Mutating an antibody Fv against an MmcQ/YjbR family protein

The target was an MmcQ/YjbR family DNA-binding protein from Myxococcota: MLAKAREVCLAQPEATEQIAWGEPTWRLGGKLFAQFDDHHHGGEHVSIWLPAPEGAQGALIDAEPEHIWRPPYVGHLGWIAVKLDTDPPWPMVEALVAQAHQLIASKQKPKRVTASRPTTRRRRS

The starting Fv, with its heavy chain (HC) and light chain (LC) each numbered sequentially, was: VH: EVQLLESGGRLVQPGGSLTLSCAASGFTFSDSTMSWLRQAPGKGLEWVSGILAKFGYAYYAASVKGRFTISRDNSKNTLYLQMNSLTADDTAVYYCAKSTEGSKITNYFQYWGQGTLVTVSS VL: DIQMTQSPSTLSASVGDRVNITCRASQSISDYLAWYQQKPGKAPKFLMYKVSNLHTGVPSRFSGSGSGTEFTLTISSLQPDDFATYYCQHYTIFFSTFGQGTKVEIK

Predicted starting complex, target first:
């Protein structure tokens, strides 16, 4: 489960992995687009937590109630949790990860050259 | 140019079954997310079902889940909708539609067929 | 469940008029909203996505605005080709919900 989730998340453009709260997280420009949860929050399941577009959480849960539910802590922000130990269709998981990544990408500000920190770092593809 | 042509609509008795087809051309069918939508006579638009590109994950509106099955045959560039347990509420023109390819949030419909009429009446 | 409500249901206008059609969501949908035009006996035509991004070939007299729960389609100077029914749509990766439509007819 973790190995496949890692593969799917790291396949996203410019994705990086950082361990937080003892679990892998996947980020774009330092901002979280996916978080692995292996029973650390009192849950009965191994899951991946993903941001979802505003208004989508309820529709996604209603569509796949066996696999998708509301996570603790970030559920009030419209995030979803995808249960990985329920044998979800992995094309669905991949699509939800890609959606989460695109959502975070759309919130990134255009990079400006400023006097405060010149850099030669290229944007990673 | 993108072309979508629905077929198979006809008069069906309540409780009956029917399969609709949509022939697609002018784009790489296997790379596109496809949907069925419907419009009851004199009423608005309703999304019915979609199927992802590549892996064929299917998803449904609550009103049809368990009764309808969307499928695709990428070798024939054809989308299908198997409809079971039909009721009068399923009477509509059914449209085949193509979503945008690429990285955007999808499930809006850039290209539509002309529709096929399904009538469920005793 | 998100519900999309359009107003007015029917609008009478003359060629050259500025037309506004309102779409309201029962809860915030950010900017995940599309608009469609439909003429009798024809399939819907896609106009724009993400509130205001016009589809190729859509005349510039069409524009969209709004965010969150309230959205407007504007036709700046109504043309004869624009008499039709207009639908708004909320969309996600797997789901969509349409408004009930607004019919724009000749005064």

All structures and changes in binding were predicted by a computational model, and none was measured.

Trial 1. LC H55F changed a CDR-L2 residue with no consistent target contact, and LC T92V changed a CDR-L3 residue that lay against target A56. The variant was predicted to bind more weakly than the starting design, which remained the incumbent. It could not be placed reliably on the target. Valine resembles threonine in shape but lacks the hydroxyl, a loss that may have mattered, though either mutation could have been responsible.

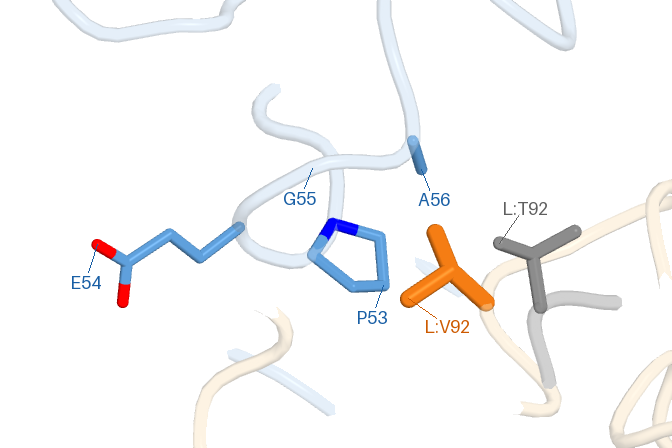
LC T92V is overlaid on the earlier pose near target G55 and A56, with the old side chain gray, the new one orange and target residues blue. These views use one predicted model apiece and draw its polar contacts as dashes; some don't hold up in repeat predictions, and the text doesn't count them.

Trial 2. HC I105L and HC T106D altered neighbors in CDR-H3, where I105 grazed target Q102 and T106 made no lasting contact. This pair came out far ahead in the prediction, and both mutations were carried forward. HC L105 settled against target A98, Q99 and Q102, while HC D106 still had no steady partner. Leucine branches farther from the backbone than isoleucine and may have fitted this helix better, but an indirect effect of the aspartate on the loop was also possible.

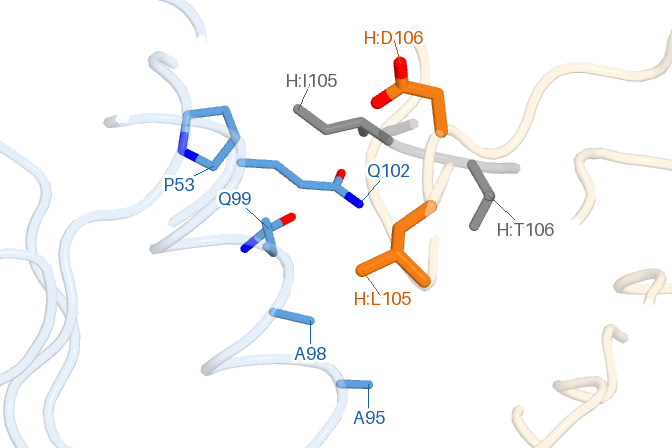
HC I105L and HC T106D are shown with target A98, Q99 and Q102.

Trial 3. HC Y57S replaced a CDR-H2 tyrosine that hydrogen-bonded to target E64 and rested on P89 and M92. LC S28L replaced a CDR-L1 serine that hydrogen-bonded to target E54. Predicted binding was much weaker than the incumbent's. The Fv adopted another pose, with HC S57 against target A59 and LC L28 against target E14. Losing both hydrogen bonds and the aromatic ring probably undermined the original arrangement.

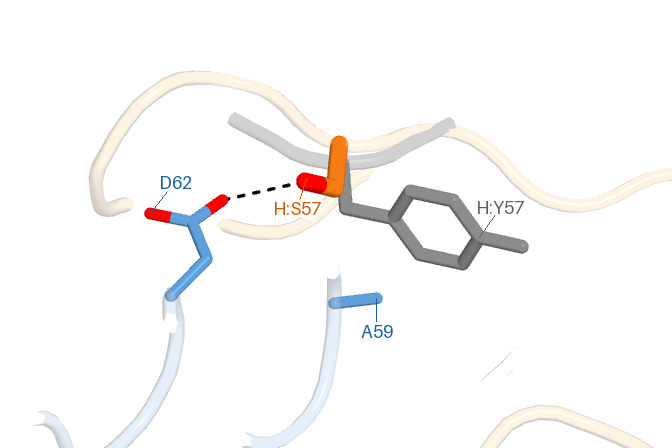
HC Y57S is shown near target A59 and D62, with the old binder overlaid on the new pose.

Trial 4. HC F55I was combined with HC L105W. In CDR-H2, F55 had only brushed target P91, whereas L105 lay along target A98, Q99 and Q102. The variant finished far behind in the prediction. HC I55 had no steady contact, and HC W105 met target A95 and A98 but neither glutamine. Tryptophan may have been too bulky for the leucine's place, and isoleucine too short to reach the target.

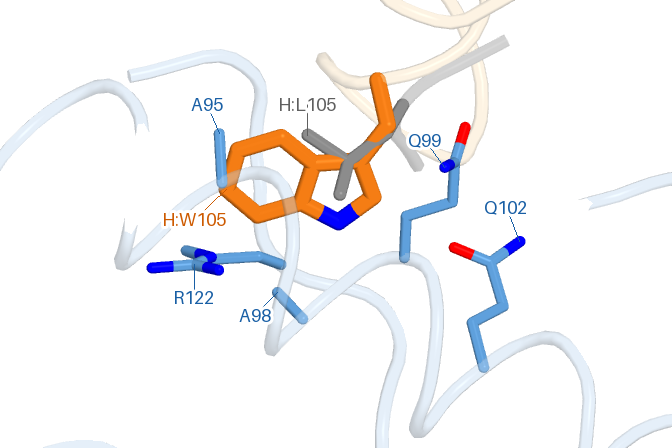
HC L105W appears beside target A95, A98, Q99 and Q102.

Trial 5. HC F55W and LC T92R enlarged residues that had, respectively, grazed target P91 and rested on target A56. The model predicted much weaker binding and gave no dependable pose. A long, charged arginine could have been hard to accommodate beside a small alanine, but there were no contacts to distinguish that explanation from crowding by the tryptophan.

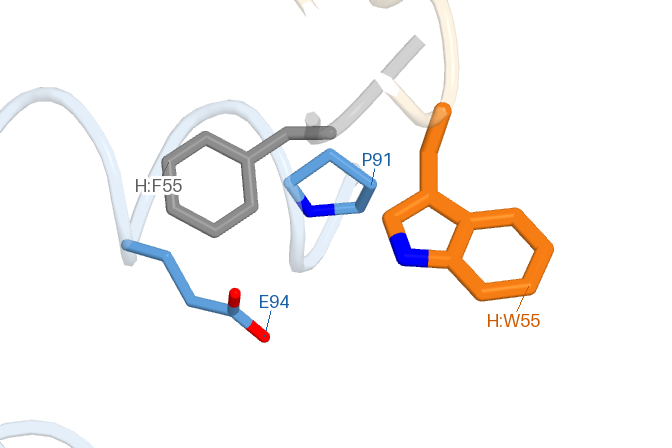
HC F55W is overlaid on the earlier pose near target P91 and E94.

Trial 6. HC F55I, at the light contact with target P91, was paired with LC S30L, at a CDR-L1 serine lying against target E54. The prediction put this variant far behind the incumbent. The pose changed, and neither new side chain held a contact. Leucine may have been a poor neighbor for the charged glutamate, although removal of the HC F55 ring could also have contributed.

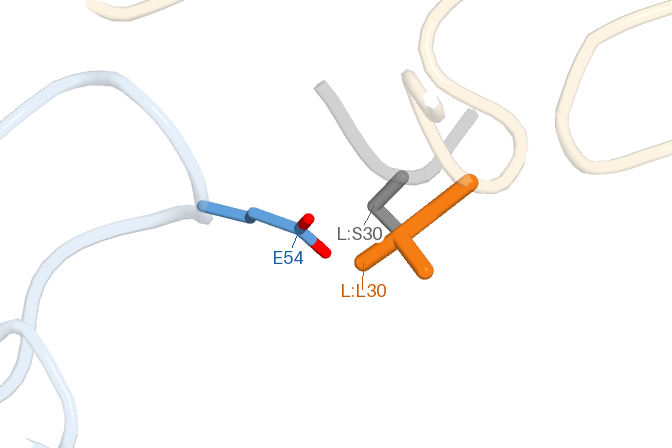
LC S30L is shown with target E54.

Trial 7. The mutations were HC S103Q and LC T92P. In CDR-H3, S103 had made a backbone hydrogen bond to target Q102, while T92 sat against target A56. The variant was predicted to bind much more weakly. LC P92 still met target A56, but HC Q103 only skimmed target Q102, and HC L105 lost its contact with that residue. The missing hydrogen bond was a plausible cause, as was the constraint proline placed on the CDR-L3 backbone.

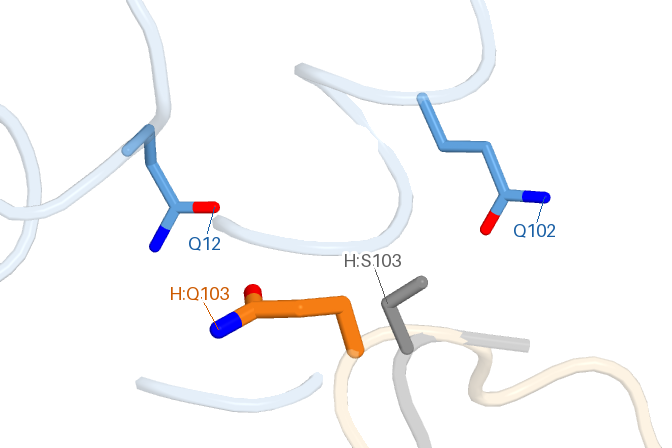
HC S103Q is drawn with target Q12 and Q102.

Trial 8. HC L52V and HC F55Y changed CDR-H2 residues in marginal contact with target A95 and P91, respectively. The pair came out behind in the prediction. HC Y55 sat more fully against target P91, but HC V52 made no steady contact, and HC L105 lost target Q99 and Q102. The changes in one loop may have shifted how the adjacent loop met the helix.

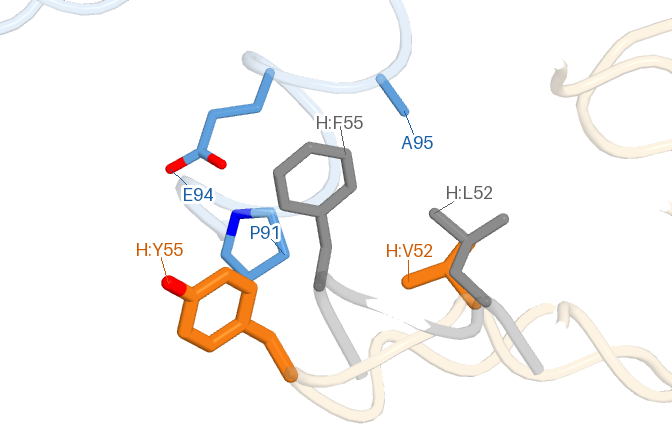
HC F55Y and HC L52V appear with target P91, E94 and A95.

Trial 9. HC L52V shortened the leucine that brushed target A95, and HC S103D added a charge where the backbone hydrogen-bonded to target Q102. Modelled binding was weaker than the incumbent's. HC D103 preserved that bond, but HC V52 lost its contact and HC L105 no longer met target Q102. The resemblance to trial 8 cast suspicion on the shared valine, though it was not tested alone.

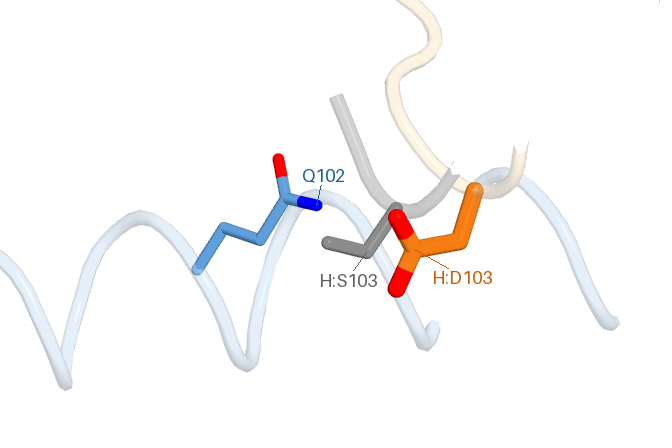
HC S103D is shown beside target Q102.

Trial 10. HC Y57F removed the hydroxyl from the tyrosine that bonded to target E64 and lay on P89 and M92. LC Y32R replaced a CDR-L1 ring resting on target P53. This variant fell far behind in the prediction. In a different pose, HC F57 met target Q99, while LC R32 formed a salt bridge with target E64 and a hydrogen bond to the backbone of target A63. These polar contacts apparently did not compensate for the tyrosines, whose flat rings are well suited to lying against prolines.

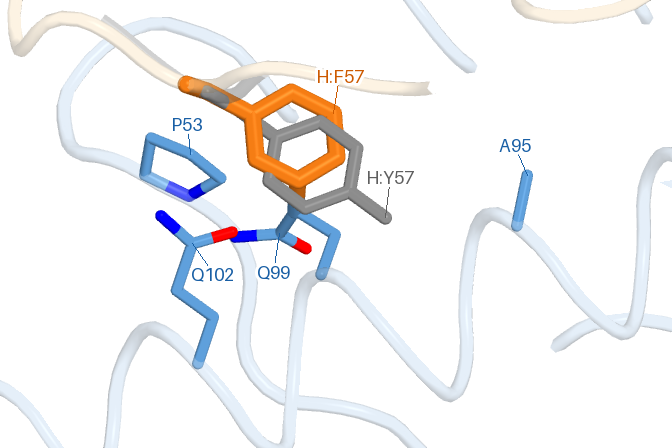
HC Y57F is shown near target A95, Q99 and Q102, with the old binder overlaid on the new pose.

Trial 11. HC F55M and HC Y57D replaced the ring grazing target P91 and the ring engaging target E64, P89 and M92. Much weaker binding was predicted, and no reliable pose emerged. In the incumbent's arrangement, aspartate would have put a negative charge near target E64 while giving up nonpolar contact, a likely but unconfirmed source of the loss.

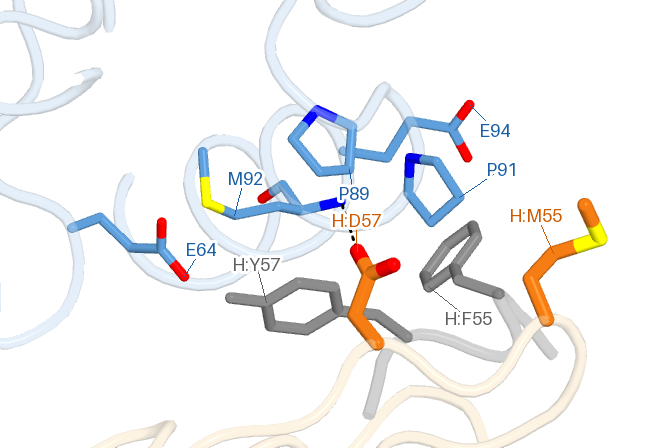
HC Y57D and HC F55M are drawn with target E64, P89, P91 and M92.

Trial 12. LC S30Y changed the serine beside target E54, and LC F94D changed a CDR-L3 phenylalanine nestled among target L60, M92, A95 and L96. The variant came out far behind in the prediction, with its placement uncertain. Burying a carboxylate in that hydrophobic patch would probably have been costly, and the added bulk at LC position 30 may have compounded the problem.

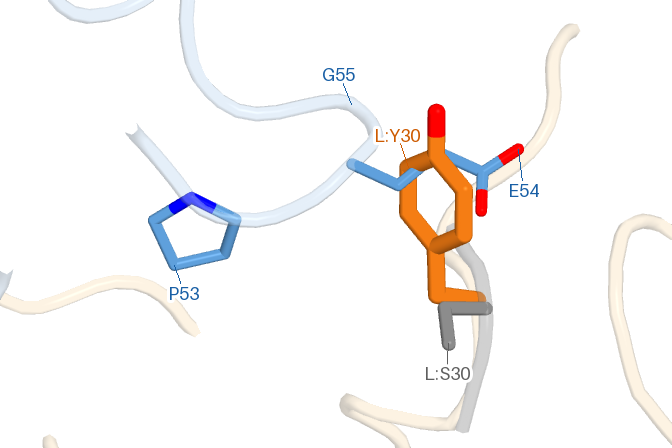
LC S30Y is overlaid on the earlier pose near target P53, E54 and G55.

Trial 13. HC F55I removed the ring that skimmed target P91, while LC S30F introduced one where serine lay against target E54. The pair was predicted to bind much more weakly. No trustworthy pose was available to explain why. The result fitted a preference for a small residue at LC position 30, but every variant carrying HC F55I had also fared badly.

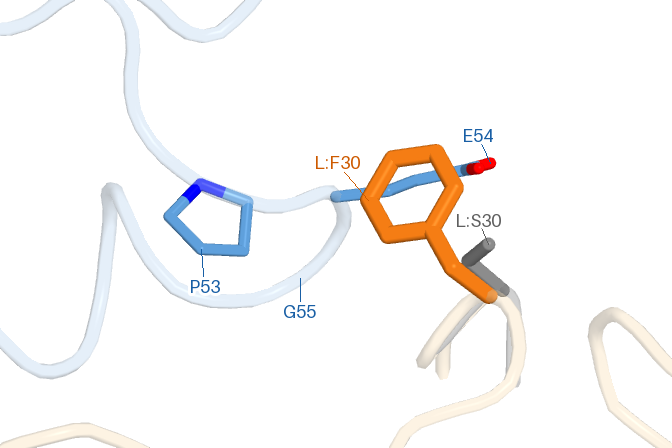
LC S30F is superimposed on the earlier pose beside target P53, E54 and G55.

Trial 14. HC K104T altered a CDR-H3 lysine in slight contact with target Q102, and LC I93M altered a CDR-L3 isoleucine set against target A95 and Q99. The prediction placed the variant behind the incumbent. HC T104 met target Q99 and made a backbone hydrogen bond to Q102, while LC M93 kept target A95 and traded Q99 for L96. These contacts did not readily explain the loss, although methionine's greater flexibility may have carried a cost.

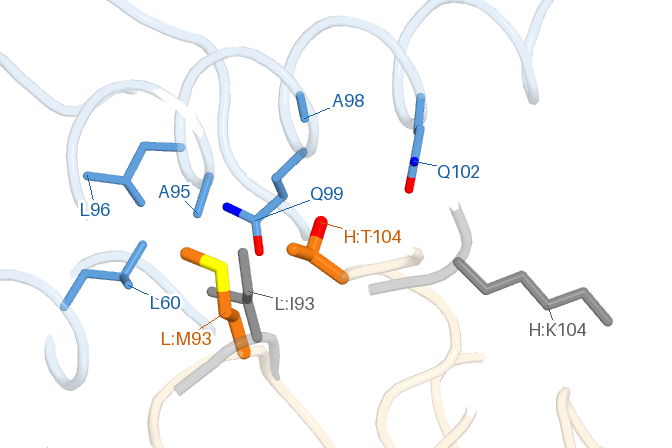
LC I93M and HC K104T appear with target A95, L96, Q99 and Q102.

Trial 15. HC L105Y and LC I93Q changed aliphatic residues facing the same helix, the first at target A98, Q99 and Q102 and the second at target A95 and Q99. Computed binding was much weaker, and the model could not settle on a pose. A larger ring and a polar amide may have disrupted the close fit around the target's alanines, but their effects could not be separated.

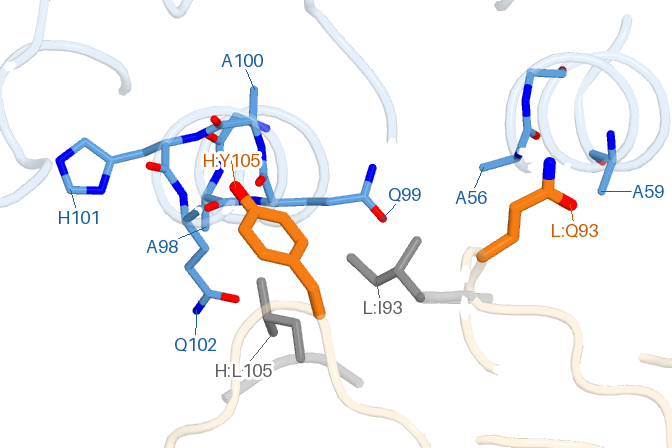
HC L105Y and LC I93Q are overlaid on the earlier pose, with target residues including A56, A98, Q99 and Q102.

Trial 16. HC T33N changed a CDR-H1 residue with no consistent target contact, and LC S30G removed the side chain lying against target E54. The variant was predicted to bind more tightly and became the incumbent, with both mutations kept. HC N33 had no steady partner, and LC G30 only grazed target E54. Elsewhere, HC F55 gained contact with target A95 and A98, while HC L105 lost target Q102. The mutated residues' own contacts did not explain the gain, which may have come from a small adjustment that seated HC F55 against the helix.

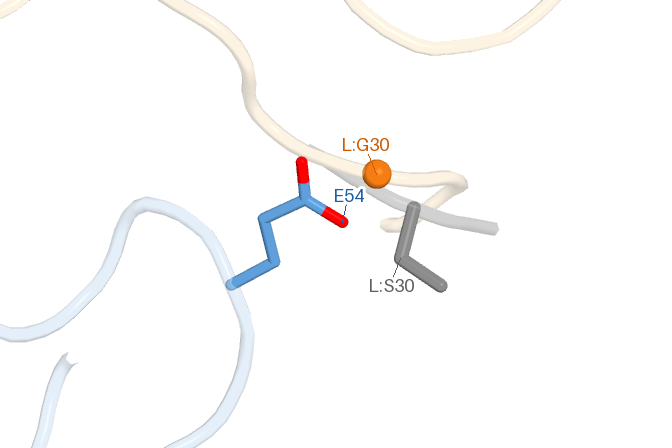
LC S30G is shown with target E54.

Trial 17. HC S103D was paired with HC L105S. In the new incumbent, S103 made the backbone hydrogen bond to target Q102, and L105 rested on target A98 and Q99. Predicted binding was essentially unchanged, so the incumbent stayed. HC D103 kept the backbone bond and added a further hydrogen bond to target Q102, whereas HC S105 had no steady contact. The polar gain may have offset the lost packing, or the leucine may have contributed less than its contacts suggested.

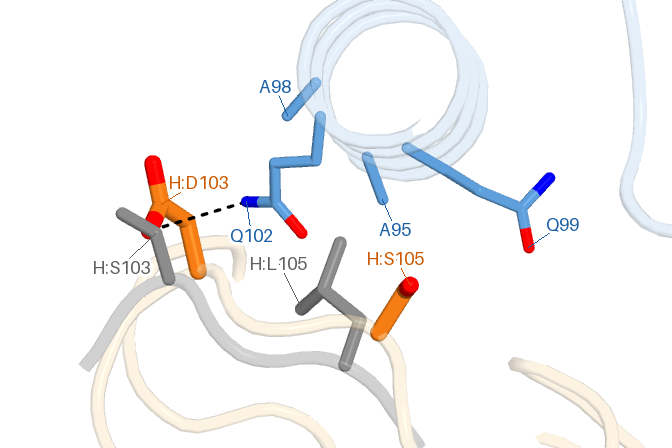
HC L105S and HC S103D are drawn with target A98, Q99 and Q102.

The best design came from trial 16 and carried HC T33N, HC I105L, HC T106D and LC S30G. It was predicted to bind much more tightly than the starting Fv, with a confidently modelled interface.

Its sequence was: VH: EVQLLESGGRLVQPGGSLTLSCAASGFTFSDSNMSWLRQAPGKGLEWVSGILAKFGYAYYAASVKGRFTISRDNSKNTLYLQMNSLTADDTAVYYCAKSTEGSKLDNYFQYWGQGTLVTVSS VL: DIQMTQSPSTLSASVGDRVNITCRASQSIGDYLAWYQQKPGKAPKFLMYKVSNLHTGVPSRFSGSGSGTEFTLTISSLQPDDFATYYCQHYTIFFSTFGQGTKVEIK

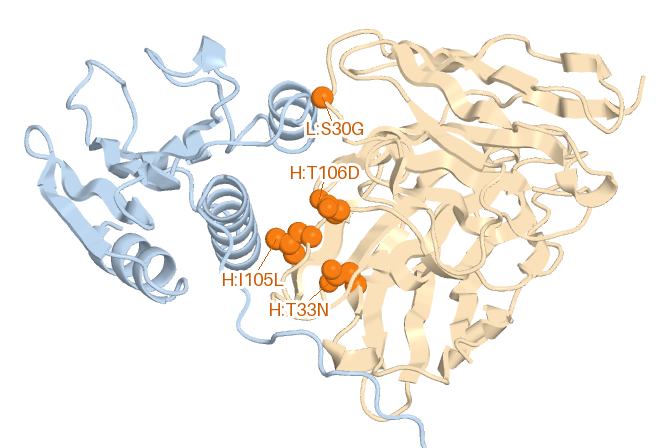
The whole final complex is shown with the target pale blue, the binder pale orange and the side chains that differ from the start as orange spheres.

Overall, the predictions favored aromatic and aliphatic side chains against the target's helices. LC F94 occupied the hydrophobic patch of target L60, M92, A95 and L96, flanked by LC I93 on target A95 and Q99 and LC F95 on target A59. HC F55 lay against target E94, A95 and A98. Tyrosine suited HC position 57, offering a ring for target P89, P91 and M92 and a hydrogen bond to E64, while LC Y32 covered target P53. Leucine fitted HC position 105 beside target A98 and Q99, though serine was tolerated alongside HC S103D.

Around this core, the favored design kept polar contacts from LC S28 to target E54, from the HC S103 backbone to target Q102, and from framework HC K65 to target E64 and the A63 backbone. It also had a small residue at LC position 30 and threonine at LC position 92.

Because mutations always came in pairs, preferences at single positions remained inferences. Within that limit, the predictions argued against bulk at LC position 30, large aromatics at HC position 105, a negative charge at LC position 94, shortening HC L52, and the replacements tried for HC F55, HC Y57, LC T92 and LC I93.